Biochemist: The target is a DinB family protein from Acidobacteriaceae: MTLAERLLPELEQQLANTRKVLHEVPDGRNDFAPHEKSMPLTRLAGHTAELVGFATLHLTVPSINMGTPEDPRKILRMGLKADLLTEFEGMAARLVETLKATSDAAFDEEYTLLRQGNVVIRTTRYGAYRTLFLDHMIHHRAQLGVYLRLMGEKVPATFGPSADEK

The starting design is an 80-residue minibinder: GPGYLERLQALLDALVAAVQNDELSPEFLEAIKQGLDAVAEEVAADPDVTDEEREALEAVQNYYDIVEDGFEEGDPFAQQ

Modelled complex:
Amino acid sequence: MTLAERLLPELEQQLANTRKVLHEVPDGRNDFAPHEKSMPLTRLAGHTAELVGFATLHLTVPSINMGTPEDPRKILRMGLKADLLTEFEGMAARLVETLKATSDAAFDEEYTLLRQGNVVIRTTRYGAYRTLFLDHMIHHRAQLGVYLRLMGEKVPATFGPSADEK
Amino acid sequence: GPGYLERLQALLDALVAAVQNDELSPEFLEAIKQGLDAVAEEVAADPDVTDEEREALEAVQNYYDIVEDGFEEGDPFAQQ
């Protein structure tokens, strides 16, 4: 089996889990934050979703120079949940197609993340996919779960049951 | 009419210069945000806006978001 074939079931499962969590995010609470140093809900929800769009870039471009006009990333802030979910589904579908088309050799290619011309990370496309996207999305999704609990919303089951979902 | 493309180019040039010269500040970013929001409000109310003008607004808004995210410590790893 190719690496893409081995990764695809995990990707589909984690996208489904992220969708469940994003679905429970309420409208009208975009300024909510548990602490002054924490992201507001609008940014945390947006950031969780935008990582899916970044993953396609990690698999298709050789580098991203952050903060330049050529930076190809689309930064998201949630307005209405319905609009964020629409963006998420489009990005998710594109990522699934991109993953299916990514060869084992492509996964071994160098990927470079820069900030204003200075190298921040030099890794493989696999390393970027794993750490900058998948692990990162799960991390922020877990933070969203805490925000949901604090706001009195339903916390869906992702890695087993929650208090709200068996 | 209101020179949307010229105004958007001026805002973009100011952002690029501030990034290149390491001159970002909360006050500067707020001023750019206010300028972008003013263009966005006028574009939204203008029935004669072209697709080119809408696309330019979206592009400069996205670059502002990239710059603001980096200024607020946009770490590629989730650090908070």

Where do they meet?

Structural biologist: The binder's third helix lies along a target loop running from G67 to R77 and also reaches target R43. The binder's tail loop meets target strand residues, including M66, L113 and R115. Nothing here is measured in a lab: the structures are computed, and each effect is judged from the predicted interface.

Biochemist: The first candidate is A31E/A78V. Binder A31, in helix 2, has no steady contact, and A78, in the tail, grazes target H136 and H140. Does predicted binding go down?

Structural biologist: No, it stays about level. Neither new residue holds a contact, and binder V19 leaves target Q116. Both positions seem peripheral, and the starting design remains our reference.

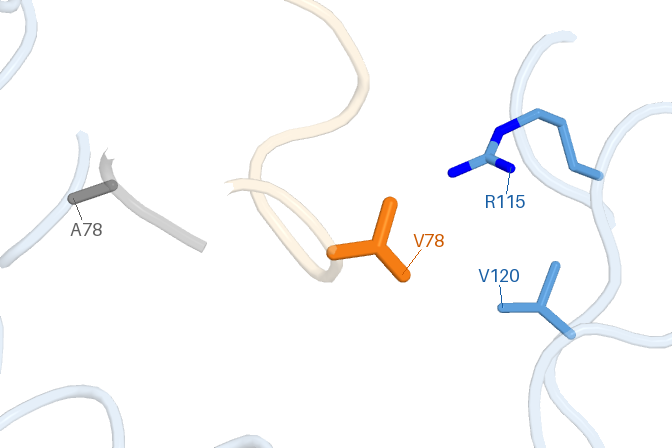
A78V near target R115 and V120, with the old binder laid onto the new pose, the old side chain gray, the new one orange and target residues blue. Only one of the repeated predictions is pictured each time, with dashes for its possible hydrogen bonds; the text counts only contacts that most of the models share.

Biochemist: In helix 3, N62 hydrogen-bonds to the backbone of target R73 and I75, while I66 rests against target D71 and I75. Would N62L/I66L make the complex more or less stable?

Structural biologist: Much less stable, by prediction, with no reliable placement of the binder. Leucine cannot make asparagine's side-chain hydrogen bonds and branches differently from isoleucine, so either change could be responsible.

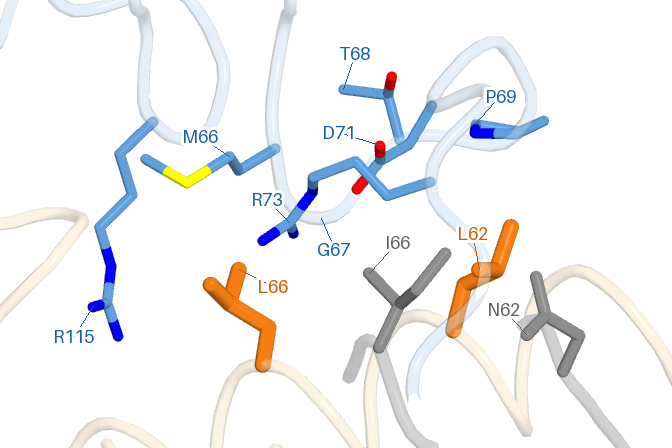
N62L/I66L with target G67, D71 and R73.

Biochemist: Would V67K/A78G make the binder better? V67, in helix 3, only brushes target G67, as A78 does target H136 and H140.

Structural biologist: Probably not; it looks worse, and the predicted pose becomes uncertain. Such faint contacts do not explain the drop.

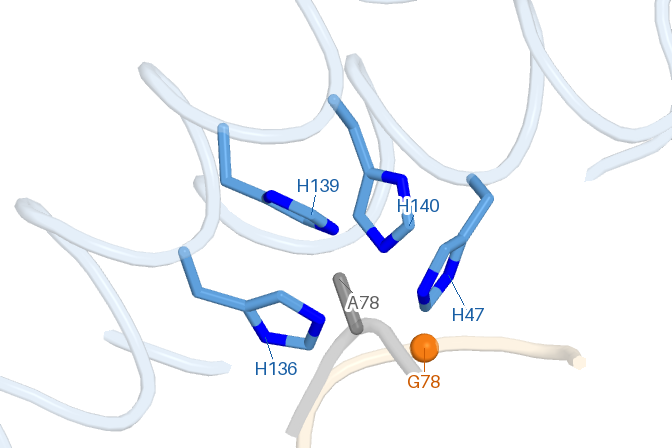
A78G with target H47, H136, H139 and H140.

Biochemist: In the tail, P76 sits against target M66 and L113 and makes a backbone hydrogen bond to target H136. How would you classify the effect of P76E on binding?

Structural biologist: Essentially unchanged in the prediction. E76 keeps no steady contact, which suggests that the proline's contacts are dispensable here. The reference keeps P76.

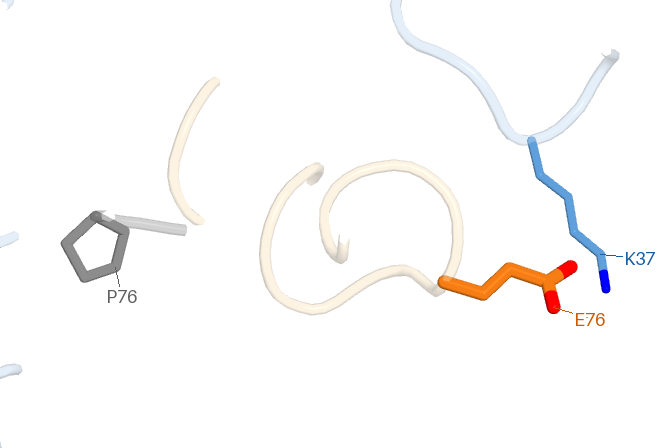
P76E near target K37, with the old binder laid onto the new pose.

Biochemist: I66Y alone replaces the isoleucine lying against target D71 and I75. Is binding expected to fall?

Structural biologist: Yes, sharply, and no dependable pose emerges. The likely reason is that a large, rigid ring fits poorly where a compact branched side chain nestles against the loop.

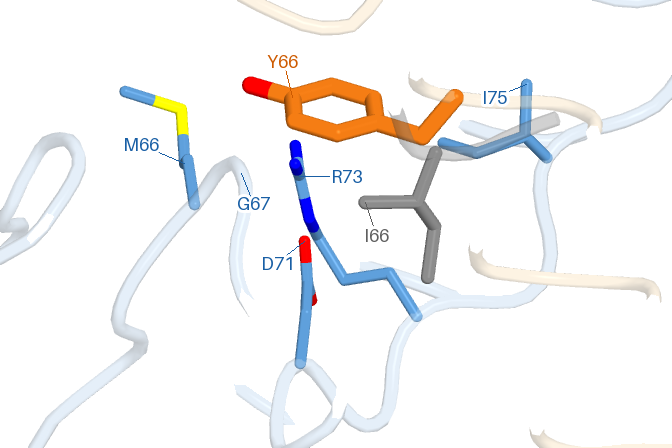
I66Y with target D71, R73 and I75.

Biochemist: Y63, in helix 3, covers target G67, T68 and P69 and hydrogen-bonds to the G67 backbone. Would the complex be more or less stable with Y63M?

Structural biologist: About equally stable, as modelled, so Y63 stays. M63 still touches target P69. Binder I66 adds contacts with target G67 and R73, binder D69 switches its salt bridge from target R43 to R73, and binder V19 leaves target Q116. The gains may offset the losses.

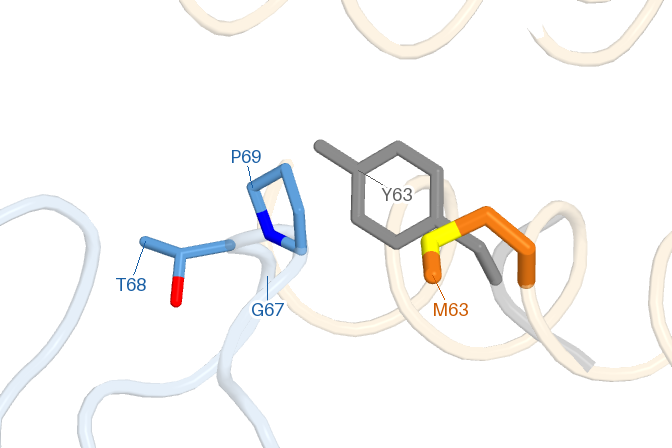
Y63M with target G67, T68 and P69.

Biochemist: G70, in helix 3, has no steady partner, and D75, in the tail, just reaches target R115. Would G70E/D75P improve the binder?

Structural biologist: Probably, yes; it is predicted to be better and becomes the reference. E70 forms a salt bridge with target R115 and P75 leans on the same arginine, although binder V19 loses target Q116. Charge pairing and packing around R115 plausibly help, but their shares cannot be separated.

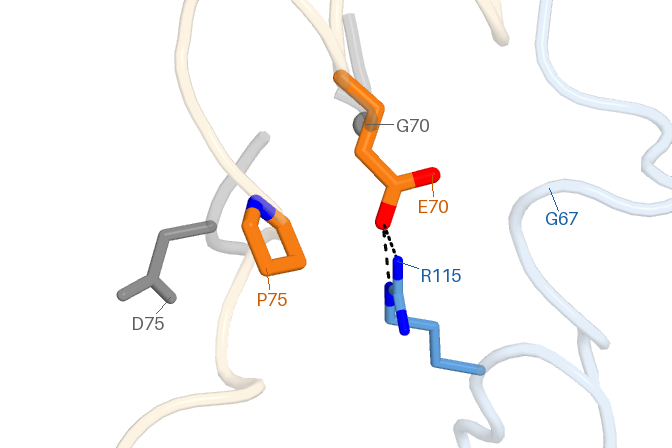
G70E/D75P with target G67 and R115.

Biochemist: How would you classify Y63G/E68I? Y63 still spans target G67 to P69, while E68, also in helix 3, only skims target R77 in this reference.

Structural biologist: Predicted binding is greatly decreased, with no trustworthy pose. Glycine removes the packing that methionine partly preserved and can loosen a helix, though E68I may contribute too.

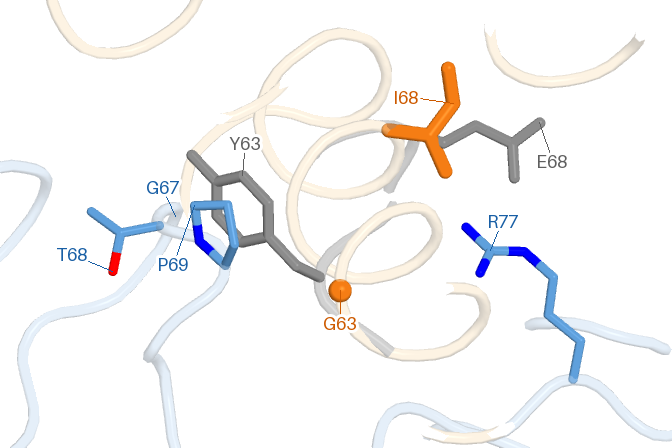
Y63G/E68I with target G67, T68, P69 and R77.

Biochemist: D69, in helix 3, forms a salt bridge with target R43 and touches target I75. Does predicted binding go down after D69V?

Structural biologist: No, it goes up instead, and the change is carried forward. V69 lies against both R43 and I75, while binder E73 takes over the salt bridge. Valine probably suits the isoleucine and the arginine's hydrocarbon stem, with the charge still paired.

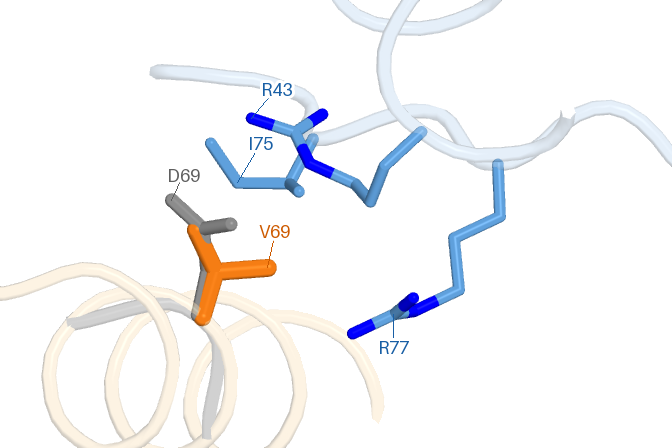
D69V with target R43, I75 and R77.

Biochemist: Now N62 hydrogen-bonds to the backbone of target R73, and E68 forms a salt bridge with target R77. Would N62R/E68A leave the complex more or less stable?

Structural biologist: More stable, by prediction, making this the reference. R62 lies along target R73, and A68 hardly reaches R77. Packing by the long arginine may help, and the E68 bridge appears expendable, but neither change is seen alone.

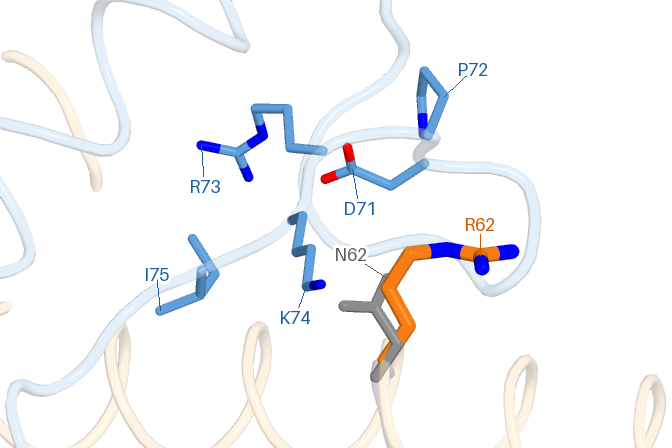
N62R with the target stretch from D71 to I75.

Biochemist: V16, in helix 1, touches target P69, and the terminal Q80 has no lasting contact. Would V16M/Q80S make a better binder?

Structural biologist: Probably not; the prediction looks unchanged, and the reference stands. M16 still meets P69 and S80 stays free. Binder E70 gains a salt bridge with target R73 while binder Y63 loses its hold on target G67, perhaps an even trade.

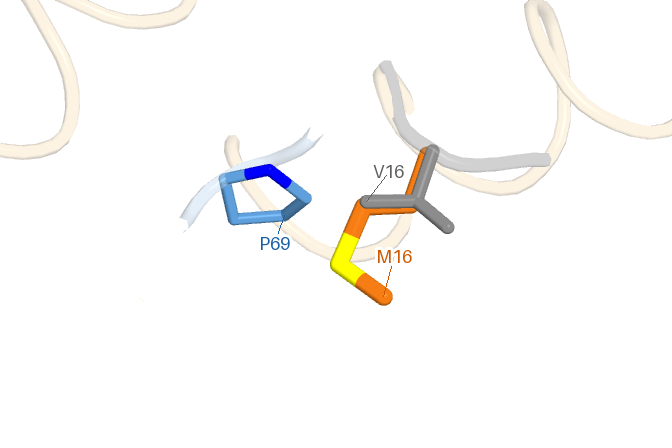
V16M with target P69.

Biochemist: In helix 3, E70 and E72 form salt bridges with target R115 and R77, respectively. Is binding increased, decreased or unchanged by E70L/E72N?

Structural biologist: Strongly decreased in the prediction. L70 meets target M66, and N72 has no steady partner. Binder V69 loses target R43 and binder F77 loses target M66 and L113, despite new contacts elsewhere. Removing two acids that face arginines is the likely cost.

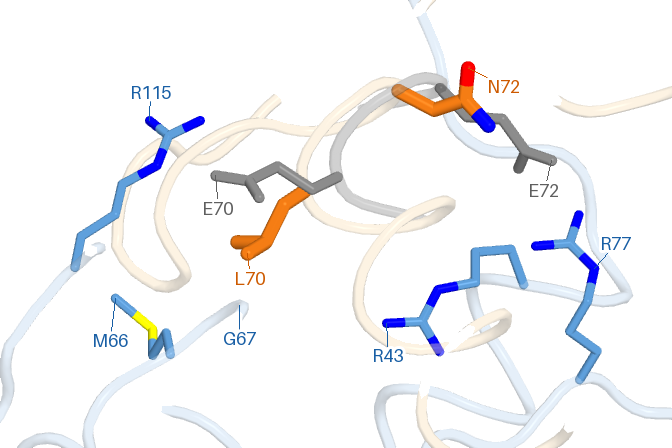
E70L/E72N with target M66, R77 and R115.

Biochemist: Y63V/I66H replaces the tyrosine on target G67 to P69 and the isoleucine on target D71 and I75. Does modelled binding drop?

Structural biologist: Yes, a long way. V63 retains only P69. H66 keeps both partners and adds hydrogen bonds to target D71 and the R73 backbone, but binder V16, R62 and F77 each lose packing. The new polar bonds apparently cannot make up for the altered fit.

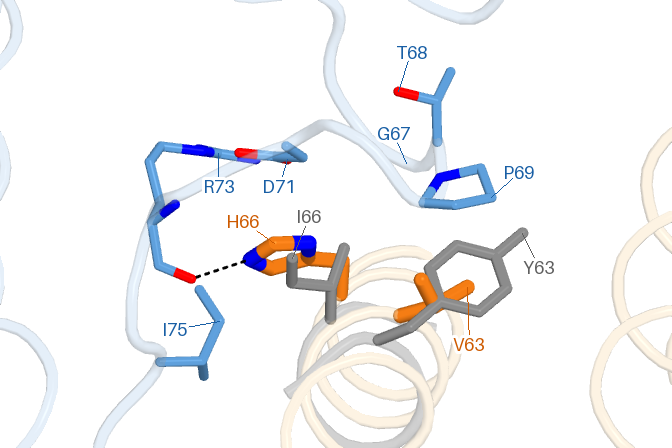
Y63V/I66H with target P69, D71, R73 and I75.

Biochemist: If I66R went in alone, where the isoleucine meets target D71 and I75, would the complex be more or less stable?

Structural biologist: Far less stable, as computed. R66 touches target R73 and I75, bringing two positive charges close together. Binder Y63 also loses packing with target G67, and binder F77 with target M66. Repulsion probably compounds a poor shape match.

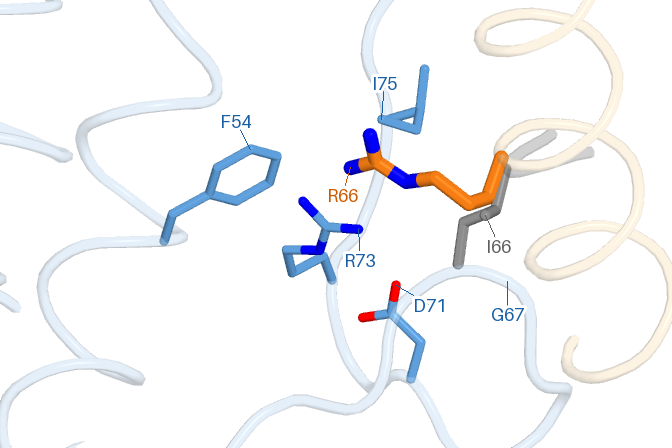
I66R with target D71, R73 and I75.

Biochemist: Would D65F/I66L improve things? D65, in helix 3, grazes target I75, and I66 sits on target D71 and I75.

Structural biologist: Probably not; the prediction looks much worse. F65 still only grazes I75, while L66 keeps both partners and adds target G67. The contacts do not explain this, though both candidates containing I66L fare badly.

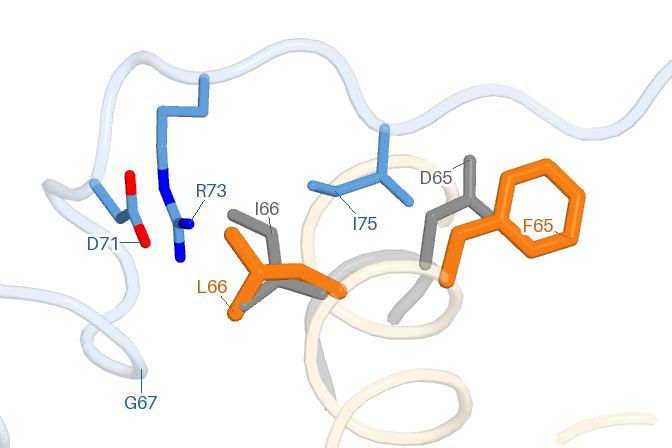
D65F/I66L with target G67, D71 and I75.

Biochemist: Classify I66Y/E73D. I66 contacts target D71 and I75, and E73, in helix 3, pairs with target R43.

Structural biologist: Expected binding is greatly decreased. Y66 contacts target M66, G67 and I75 but loses D71, and the shorter D73 pairs with target R77 instead. Binder Y63 loses its hydrogen bond, and the tail loses some packing. I66Y was damaging alone, so it may be enough to account for this.

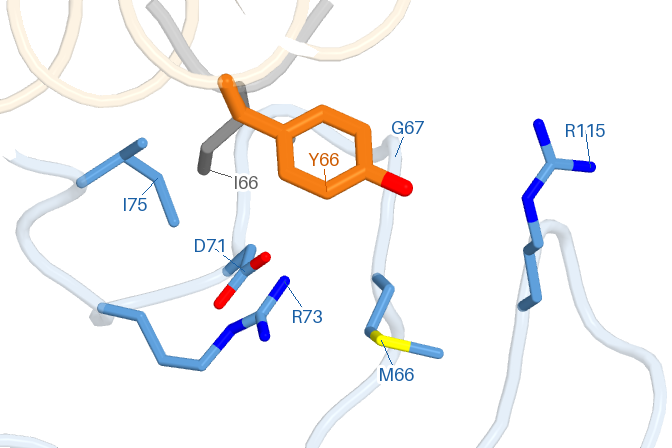
I66Y with target M66, G67, D71 and I75.

Biochemist: R62 lies along target R73, and F77, in the tail, sits among target M66, L113, V120, I121 and L132. Does predicted binding fall with R62P/F77W?

Structural biologist: Yes, steeply. P62 has no steady contact, and W77 touches target M66, R115 and V120, giving up the rest of the hydrophobic patch. Proline may distort helix 3, tryptophan may be too large, or both.

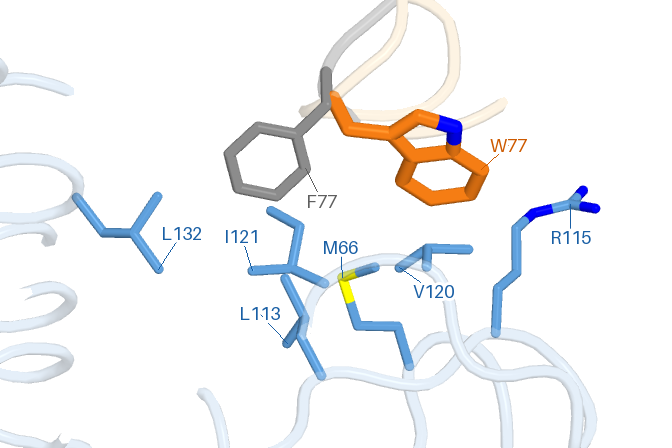
F77W with target M66, L113, R115, V120, I121 and L132.

Biochemist: With R62 against target R73 and P76 against target M66, would R62Y/P76Y give a more or less stable complex?

Structural biologist: A much less stable one, by prediction. Y62 shifts to target K74, and Y76 finds no steady partner. Binder E73 gains target M39, but binder F77 loses target L113 and L132. Since P76E was tolerated earlier, the disturbed F77 or the lost R73 contact seems a likelier cause than the missing proline.

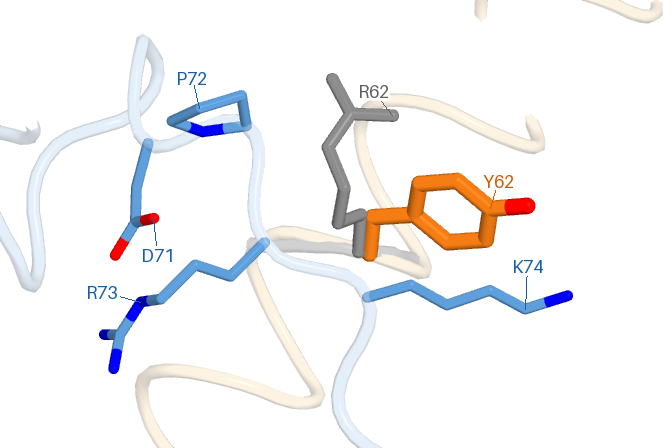
R62Y with target D71, P72, R73 and K74.

Biochemist: Which design comes out best overall?

Structural biologist: The one carrying N62R/E68A/D69V/G70E/D75P. It is predicted to be far better than the start, with a confidently modelled interface: GPGYLERLQALLDALVAAVQNDELSPEFLEAIKQGLDAVAEEVAADPDVTDEEREALEAVQRYYDIVAVEFEEGPPFAQQ

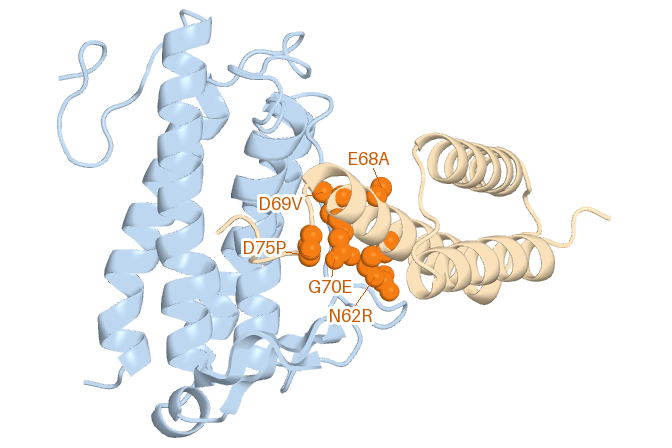
The whole final complex, with the target pale blue, the binder pale orange and side chains that differ from the start as orange spheres.

Biochemist: So what does this target want from a binder?

Structural biologist: The predictions favor close nonpolar packing bordered by acids. Binder position 66 prefers isoleucine against target D71 and I75: tyrosine and arginine each do badly alone, as does every pair containing leucine or histidine there. Position 63 appears to need a sizeable side chain over target P69, with tyrosine or methionine serving. At 69, valine beats aspartate against target R43 and I75.

Around that core, the favored design pairs binder E70, E72 and E73 with target R115, R77 and R43, respectively. It also sets binder R62 on target R73, binder P75 on target R115 and binder F77 in the target's hydrophobic patch around L113, although none of these is tested alone.

The predictions argue against reshaping position 66 and, less certainly because the changes come in pairs, against shrinking 63, removing the acids at 70 and 72, putting proline at 62 or enlarging the tail residues at 76 and 77.